# Side-chain replacements in a nanobody against nitrogen regulatory protein P-II

The target was nitrogen regulatory protein P-II from Leptonema illini.

Target sequence: MKKIEAYIRPFKLEELKKELLALGVSELRFFPVQEWSEVHVQEFYRGTVFEVDFVTRTVLMLLVEDEAVERVIRVIQNLCSTGSRQESGEGDGRVLVIPVEREVRL

Starting nanobody, numbered sequentially along the chain: QVKLEESGGGLVQAGGSLRLSCAASGSTSRITATGWFRQAPGKEREFVADIYFSNDRTYYADSVKGRFTIYRDNYKNTVYLQMNSLKPEDTAVYYCNALRRGRLGGYWGQGTQVTVSS

In silico complex, binder last:
């Protein structure tokens, strides 16, 4: 069993949730994060360009069986990747695949 | 339980066509996606094509894109793989796999041999 941890642009959350539920995933977890890095990004606000050293992401988490991991990654990539992110210096986000050694229900 | 049964494999000349079938029986209401995978001798099993039942969205491996088409017949609980312009490197045992709702556990068929001669 694997935990999938997807760091996506916040506005992608609703579409990705819909597609994962359509694939048959029965539970998902979400929370916002801010990612600091040395890579600065340009933000546009009230006609002015600013550089900032953080971005906001949404983290989406789910548990899947090993054989479904590549199918879930494909869905995430298809919806959340635009193919090139050198522009922002950080891209569309990332996906982690984490082994789950043990699950204990309370 | 779900049972998957592949059929339609065989021997074909390069450039030829085959249609594989994956028939599902048993408790099929929880199946949400079906796909095809293949394994050539001495190689790892690889993804070929997938279809998601809720929206009929399809995915293909780059090596088969434009040559293979996956589709389904909801009435017959059957998923097909139309394979056109076959090449010797398409030679493999082809397996269908169905994903179950929840944590997406899977069911596997027994496999069907496809052999493409030059």
């Amino acid at each position: 069993m694997k935990k999938i941890e997807a760091y996506i642009r916040p506005f992608k959350l609703e579409e990705l949730k819909k597609e994962l539920l359509a694939l048959g995933v029965s539970e998902l977890r979400f929370f916002p994060v801010q990612e600091w890095s040395e890579v600065h990004v340009q933000e546009f606000y009230r006609g002015t360009v600013f550089e900032v050293d953080f971005v906001t992401r949404t983290v989406l988490m789910l548990l899947v069986e090993d054989e479904a991991v590549e199918r879930v990654i494909r869905v995430i990539q298809n919806l959340c990747s635009t193919g090139s992110r050198q522009e922002s210096g950080e891209g569309d986000g990332r996906v982690l695949v984490i082994p789950v050694e043990r699950e204990v229900r309370l | 339980q779900v049972k998957l049964e592949e059929s339609g494999g065989g021997l074909v000349q390069a450039g030829g066509s085959l249609r594989l079938s994956c028939a599902a029986s048993g408790s099929t209401s929880r199946i949400t996606a079906t796909g095809w995978f293949r394994q050539a001798p001495g190689k790892e099993r690889e993804f070929v094509a997938d279809i998601y039942f809720s929206n009929d969205r399809t995915y293909y491996a780059d090596s088969v894109k434009g040559r293979f088409t996956i589709y389904r017949d909801n009435y017959k609980n059957t998923v097909y793989l139309q394979m056109n312009s076959l090449k010797p490197e398409d030679t493999a045992v082809y397996y269908c796999n169905a994903l179950r709702r929840g944590r997406l556990g899977g069911y596997w068929g027994q496999g069907t041999q496809v052999t493409v001669s030059s």

All structures and binding outcomes described here were predicted by computation, and none was measured.

## Gly35Tyr

The first mutant carried Gly35Tyr in CDR1 and ranked far worse than the starting design. Glycine had only grazed the target's Arg71, and with tyrosine the nanobody could not be placed reliably on the target. The site probably had too little room for an aromatic ring.

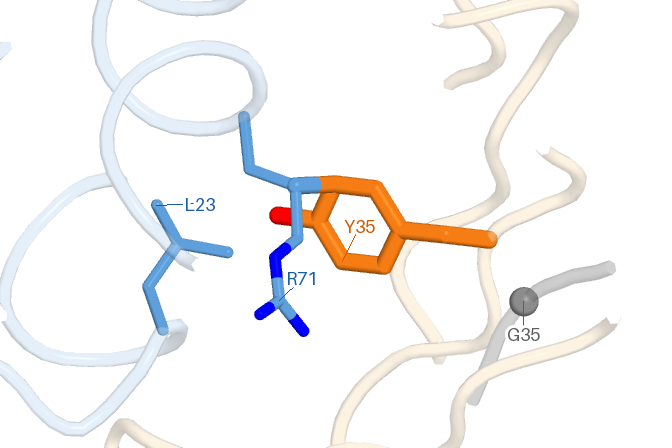
Gly35Tyr, with the old residue in gray, the new one in orange and the target's Leu23 and Arg71 in blue. These views use one predicted model apiece and draw its polar contacts as dashes; the text goes by what most predictions agree on, which may be fewer bonds.

## Arg101Gly

Arg101Gly, in CDR3, ranked worse than the starting design. Arginine had rested against the target's Gly24, whereas glycine hardly reached that residue or Leu23. Nearby, the binder's Arg103 lost its backbone hydrogen bond with target Glu65, and its Leu104 left target Ala68. Despite some new contacts elsewhere, glycine's flexibility may have unsettled the loop.

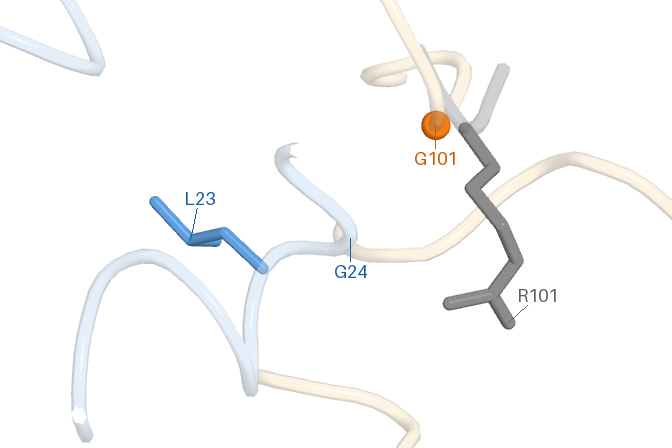
Arg101Gly beside the target's Leu23 and Gly24.

## Arg101Gln and Gly106His

Combining Arg101Gln and Gly106His in CDR3 gave a much worse ranking than the start. The original arginine had lain against target Gly24, and the glycine backbone had hydrogen-bonded to target Glu67. No dependable model of the mutant complex emerged, and the loss could not be assigned to either replacement.

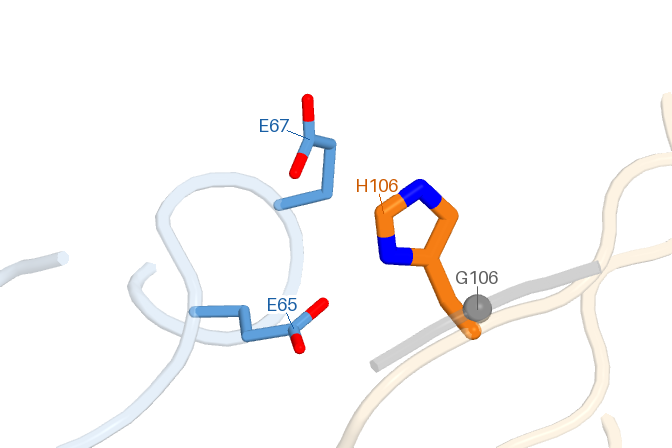
Gly106His with the target's Glu65 and Glu67.

## Arg57Asn

With Arg57Asn in CDR2, the nanobody ranked better than the start and became the best design so far. Arginine had packed against the target's helical Glu19 and formed a salt bridge with it, while the shorter, neutral asparagine made only marginal contact. The binder's Tyr52 now lay against Glu19, and its Asp50 lost a salt bridge to target Arg74. A smaller residue may have let CDR2 settle more comfortably, although the contacts offered no clear explanation for the gain.

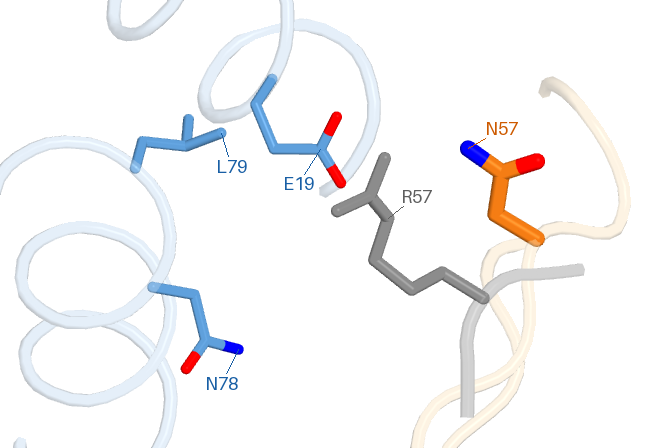
Arg57Asn with the target's Glu19, Asn78 and Leu79.

## Gly102Met

The CDR3 replacement Gly102Met ranked far worse than the best design so far, which now contained Asn57. Glycine had formed backbone-to-backbone hydrogen bonds with Gly24 and Ser26 in a target loop. Methionine kept the bond to Gly24 but merely packed against Ser26. Glycine can adopt backbone angles that are costly for other residues, and this pairing plausibly depended on that freedom.

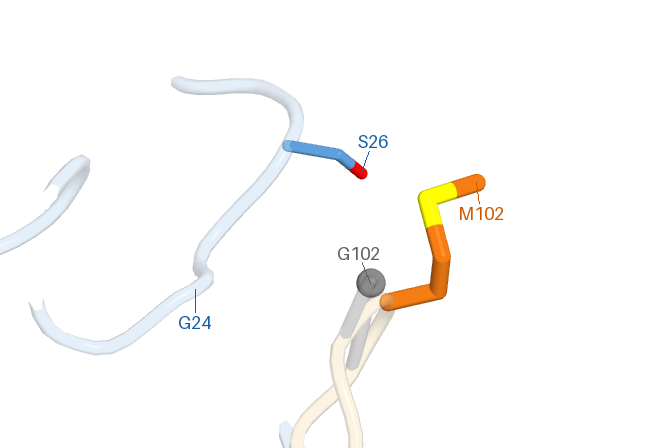
Gly102Met alongside the target's Gly24 and Ser26.

## Asn97Gly

Introducing Asn97Gly into CDR3 of the Asn57 design made the ranking much worse. Asparagine had hydrogen-bonded to the target's Arg71 through both backbone and side chain, and glycine retained only the backbone bond. Further along the loop, the backbone bond with target Glu65 shifted from binder Arg103 to Leu104, and binder Gly106 lost its bond to target Glu67. The amide therefore seemed both to hold Arg71 and to help organize CDR3.

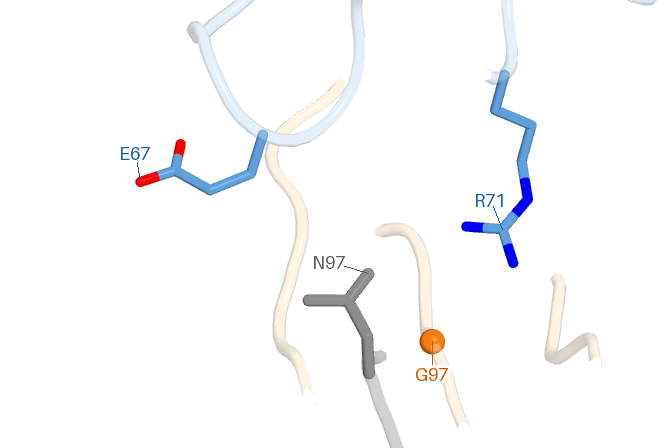
Asn97Gly with the target's Glu67 and Arg71.

## Gly105Lys

Gly105Lys, also in CDR3, ranked better and was carried forward together with Asn57. Like the glycine before it, lysine only brushed the target's Glu65 and Glu67, while the binder's Asp50 regained its salt bridge to target Arg74. A positive charge near these glutamates may have helped through longer-range attraction, which needs no direct salt bridge. Replacing glycine could also have steadied the loop.

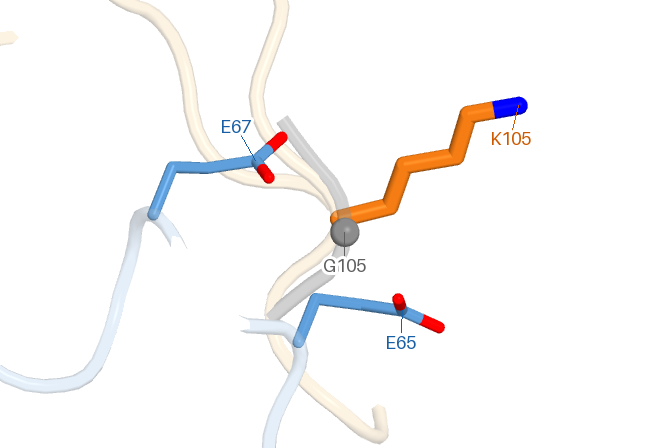
Gly105Lys near the target's Glu65 and Glu67.

## Thr34Ile

The ranking was essentially unchanged by Thr34Ile in CDR1, so threonine was retained. Both side chains had only glancing contact with the target's Arg71, suggesting that exchanging a hydroxyl for more hydrocarbon mattered little here. The salt bridge from binder Asp50 to target Arg74 disappeared without evident cost.

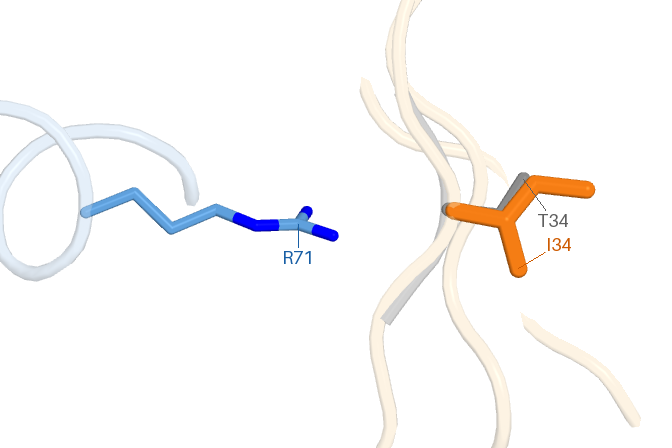
Thr34Ile beside the target's Arg71.

## Asp50Asn and Tyr52Ile

A mutant pairing Asp50Asn with Tyr52Ile in CDR2 ranked better, and both replacements joined Asn57 and Lys105 in the best design so far. Aspartate had formed salt bridges with the target's Arg71 and Arg74, whereas neutral asparagine hydrogen-bonded to Arg71 and packed against it. Isoleucine covered the same helical patch as tyrosine, made up of target Glu19, Ala22 and Leu23.

Around them, the binder's Phe47 gained packing against target Glu70 and Arg71, and its Asn55 gained a hydrogen bond to Glu19, although its Ser54 lost one to the Ala22 backbone. A closer overall fit may have outweighed the lost charge pairs, but this mutant could not separate the two contributions.

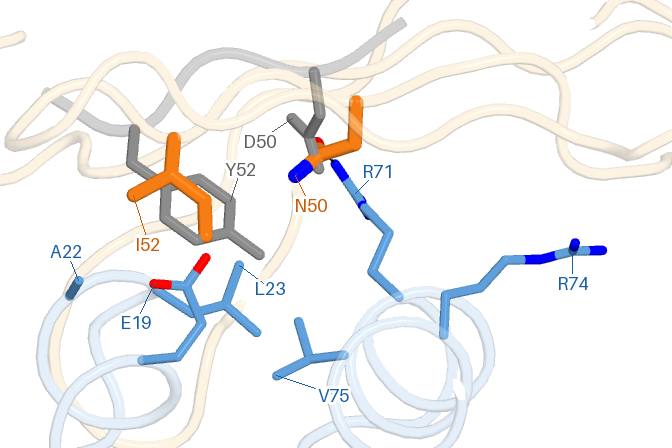
Tyr52Ile and Asp50Asn among the target's Glu19, Ala22, Leu23, Arg71, Arg74 and Val75.

## Asn50Asp and Leu104Ile

The reversion Asn50Asp, made together with Leu104Ile in CDR3, ranked far worse than the best design so far. Aspartate recovered a salt bridge with target Arg71. Leucine had nestled among the target's Leu23, Gly24, Val25, Val64 and Ala68, but isoleucine no longer reached Leu23 or Gly24. The binder's Asn97 and Leu99 also lost packing. Isoleucine branches closer to the backbone and may have filled this hydrophobic site poorly, though the restored charge could also have been responsible.

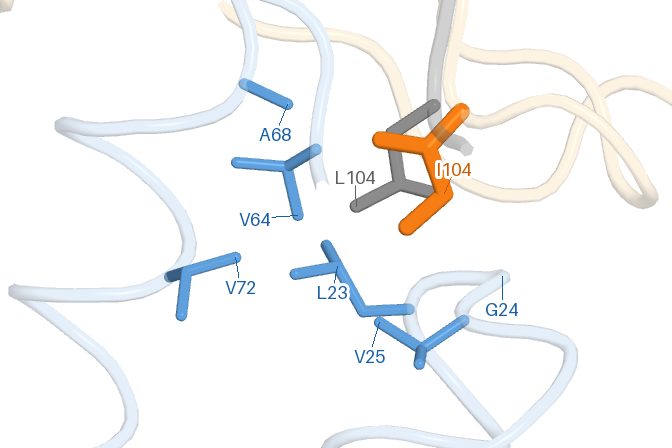
Leu104Ile among the target's Leu23, Gly24, Val25, Val64, Ala68 and Val72.

## Arg101Pro

Arg101Pro in CDR3 ranked about level with the best design so far and was not adopted. By this stage arginine only skimmed the target's Leu21 and Gly24, and proline likewise skimmed Gly24. Since rigid proline was tolerated where glycine had ranked worse, restraint of the backbone appeared more important here than a long, charged side chain.

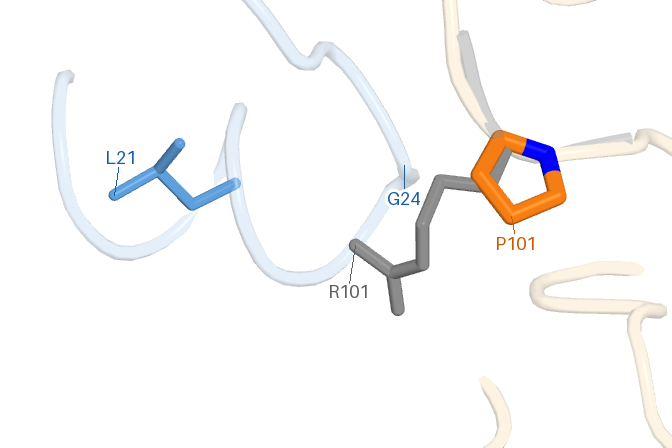
Arg101Pro near the target's Leu21 and Gly24.

## Ile52Tyr

Restoring the original CDR2 residue through Ile52Tyr produced a far worse ranking. Isoleucine had lain against the target's Glu19, Ala22 and Leu23, while tyrosine contacted Leu23 and Val75. The binder's Asn57 lost its packing against Glu19, and its Tyr59 lost both a hydrogen bond to Glu19 and packing against target Arg74. This single replacement showed that isoleucine was preferred when Asn50 was present, perhaps because its compact shape let neighboring residues gather around Glu19.

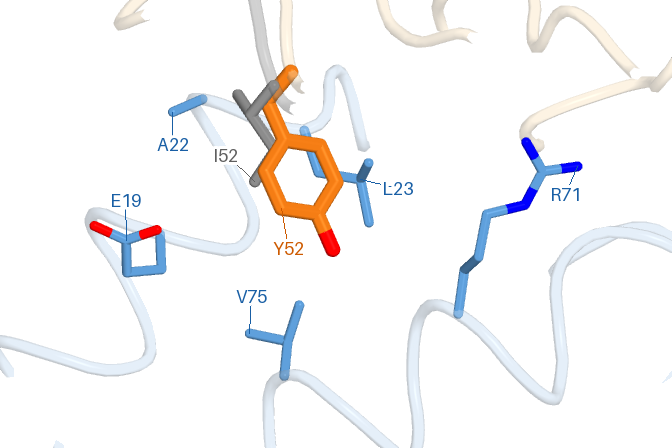
Ile52Tyr with the target's Glu19, Ala22, Leu23, Arg71 and Val75.

## Gly35Gln and Tyr59Trp

Together, Gly35Gln in CDR1 and Tyr59Trp in CDR2 ranked much worse than the best design so far. Glycine had sat at the edge of target Arg71, while tyrosine had hydrogen-bonded to target Glu19 and lain along Arg74, Val75 and Asn78. The mutant's placement was too uncertain to interpret. Crowding at position 35, loss of the tyrosine hydroxyl or the larger tryptophan ring could each have contributed.

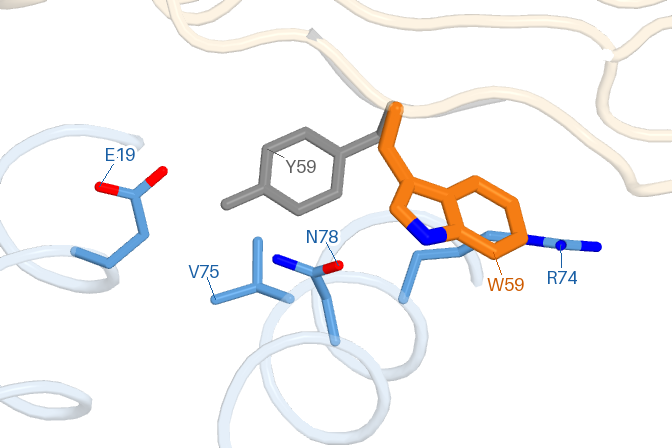
Tyr59Trp laid onto the earlier design's pose, with the target's Glu19, Arg74, Val75 and Asn78.

## Lys105Arg

Lys105Arg in CDR3 made no appreciable difference to the ranking, and lysine stayed. Each residue made only faint contact with the target's Glu65. Their equivalence was consistent with a general benefit from positive charge, or from a backbone less flexible than glycine's, with no need for a particular side-chain geometry.

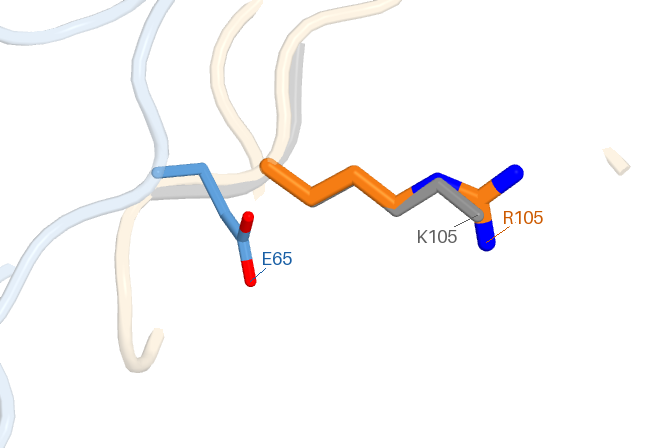
Lys105Arg beside the target's Glu65.

## Ala33Leu and Arg103Ile

The mutant with Ala33Leu in CDR1 and Arg103Ile in CDR3 ranked far worse. Alanine had scarcely met the target's Leu23, whereas leucine packed against both Leu23 and Arg71. The binder's Arg103 had rested on target Met1 and Leu63 and formed a salt bridge with target Glu103, despite the like charge of target Arg105 nearby. Isoleucine packed against target Leu63, Val64 and Glu65 and kept the backbone bond to Glu65, but could not form the salt bridge. Either that loss or crowding by leucine might have explained the result.

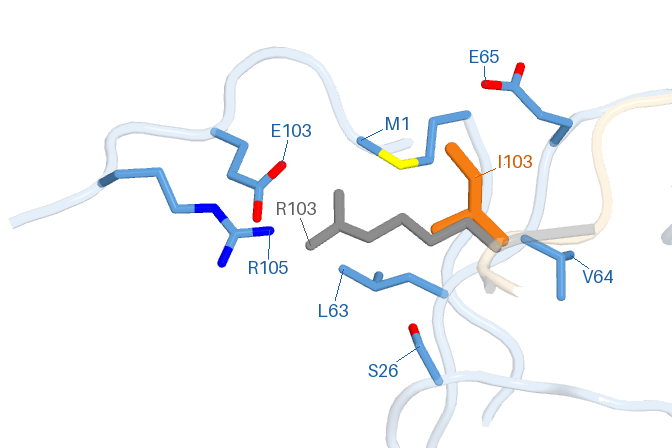
Arg103Ile with the target's Met1, Ser26, Leu63, Val64, Glu65, Glu103 and Arg105.

## Gly35Leu

A much worse ranking followed Gly35Leu in CDR1. Glycine had only lightly contacted target Arg71, and leucine left the complex without a trustworthy arrangement. Aromatic, polar and aliphatic residues here had now all been accompanied by this behavior, although glutamine was not tested alone. Size was thus a likelier cause than any particular chemistry.

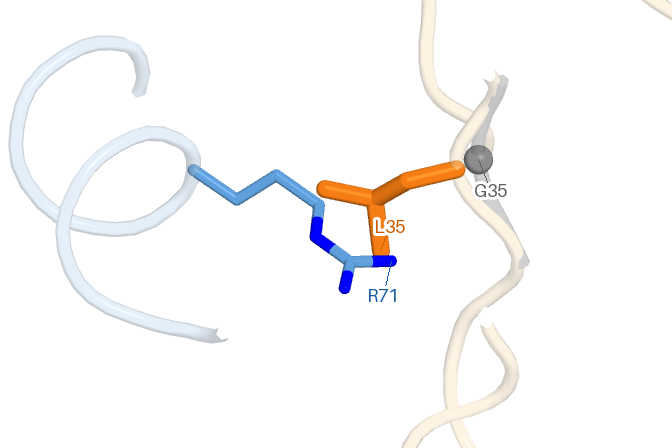
Gly35Leu laid onto the earlier design's pose, beside the target's Arg71.

## Thr34Lys

Thr34Lys in CDR1 ranked about the same as the best design so far and was not kept. Lysine, like threonine, remained at the fringe of the target's Arg71, and the like charges brought no apparent penalty. Together with the isoleucine mutant, this suggested that the side chain played little part in the interface.

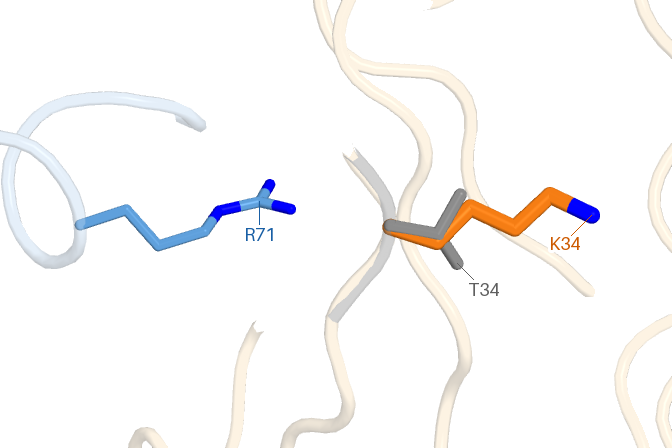
Thr34Lys near the target's Arg71.

## Gly106Tyr

With Gly106Tyr in CDR3, the design ranked far worse. Glycine had made slight contact with the target's Glu67, while tyrosine packed against both Glu65 and Glu67. The added contact did not itself explain the decline. A bulky ring may have shielded these carboxylates from water or strained the loop, which would also fit the earlier mutant containing histidine here.

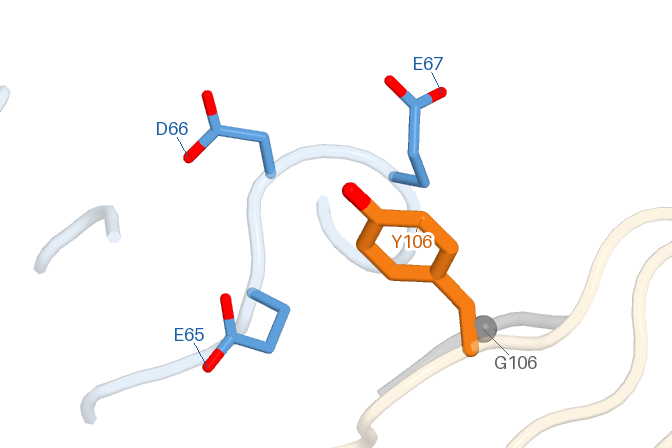
Gly106Tyr with the target's Glu65, Asp66 and Glu67.

## Asp50Asn, Tyr52Ile, Arg57Asn and Gly105Lys together

The best design overall carried Asp50Asn, Tyr52Ile, Arg57Asn and Gly105Lys. It ranked far better than the starting nanobody, and its interface was predicted with confidence.

Final sequence: QVKLEESGGGLVQAGGSLRLSCAASGSTSRITATGWFRQAPGKEREFVANIIFSNDNTYYADSVKGRFTIYRDNYKNTVYLQMNSLKPEDTAVYYCNALRRGRLKGYWGQGTQVTVSS

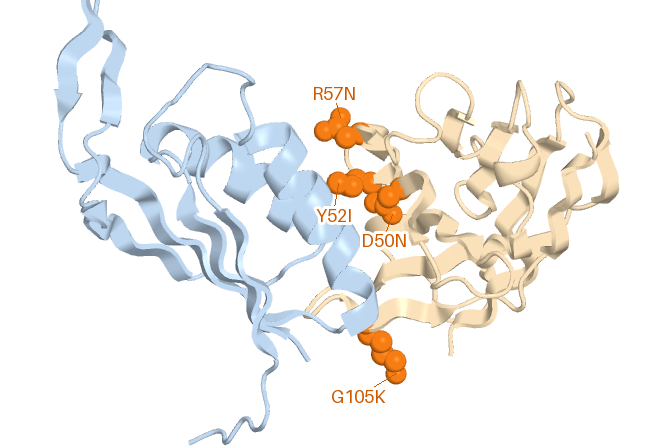
The whole final complex, with the target in pale blue, the binder in pale orange and the side chains that differ from the start as orange spheres.

The predictions favored a binder that surrounded the target's Arg71 with amides and nonpolar side chains. The binder's Asn50 and Asn97 supplied hydrogen bonds, while Phe37, Phe47 and Leu99, which were never varied, supplied packing. Against the target helix bearing Glu19, Ala22 and Leu23, the preferred arrangement was a compact hydrophobic Ile52, with binder Asn55, Asn57 and Tyr59 hydrogen-bonding to Glu19. This neutral CDR2 surface ranked better than the original salt-bridged one, although the contribution of Asn50 was never isolated.

In CDR3, the predictions favored Gly102 for backbone pairing with target Gly24 and Ser26, and lysine or arginine at position 105 near target Glu65. The binder's Arg103 reached target Glu103 and its Leu104 filled a hydrophobic site, so both appeared worth keeping, though each was replaced only in a double mutant. Binder position 34 tolerated both hydrophobic and charged residues, and position 101 accepted proline. The changes to avoid for predicted binding were bulky residues in place of Gly35, Gly102 or Gly106, glycine at positions 97 or 101, and a return to tyrosine at position 52.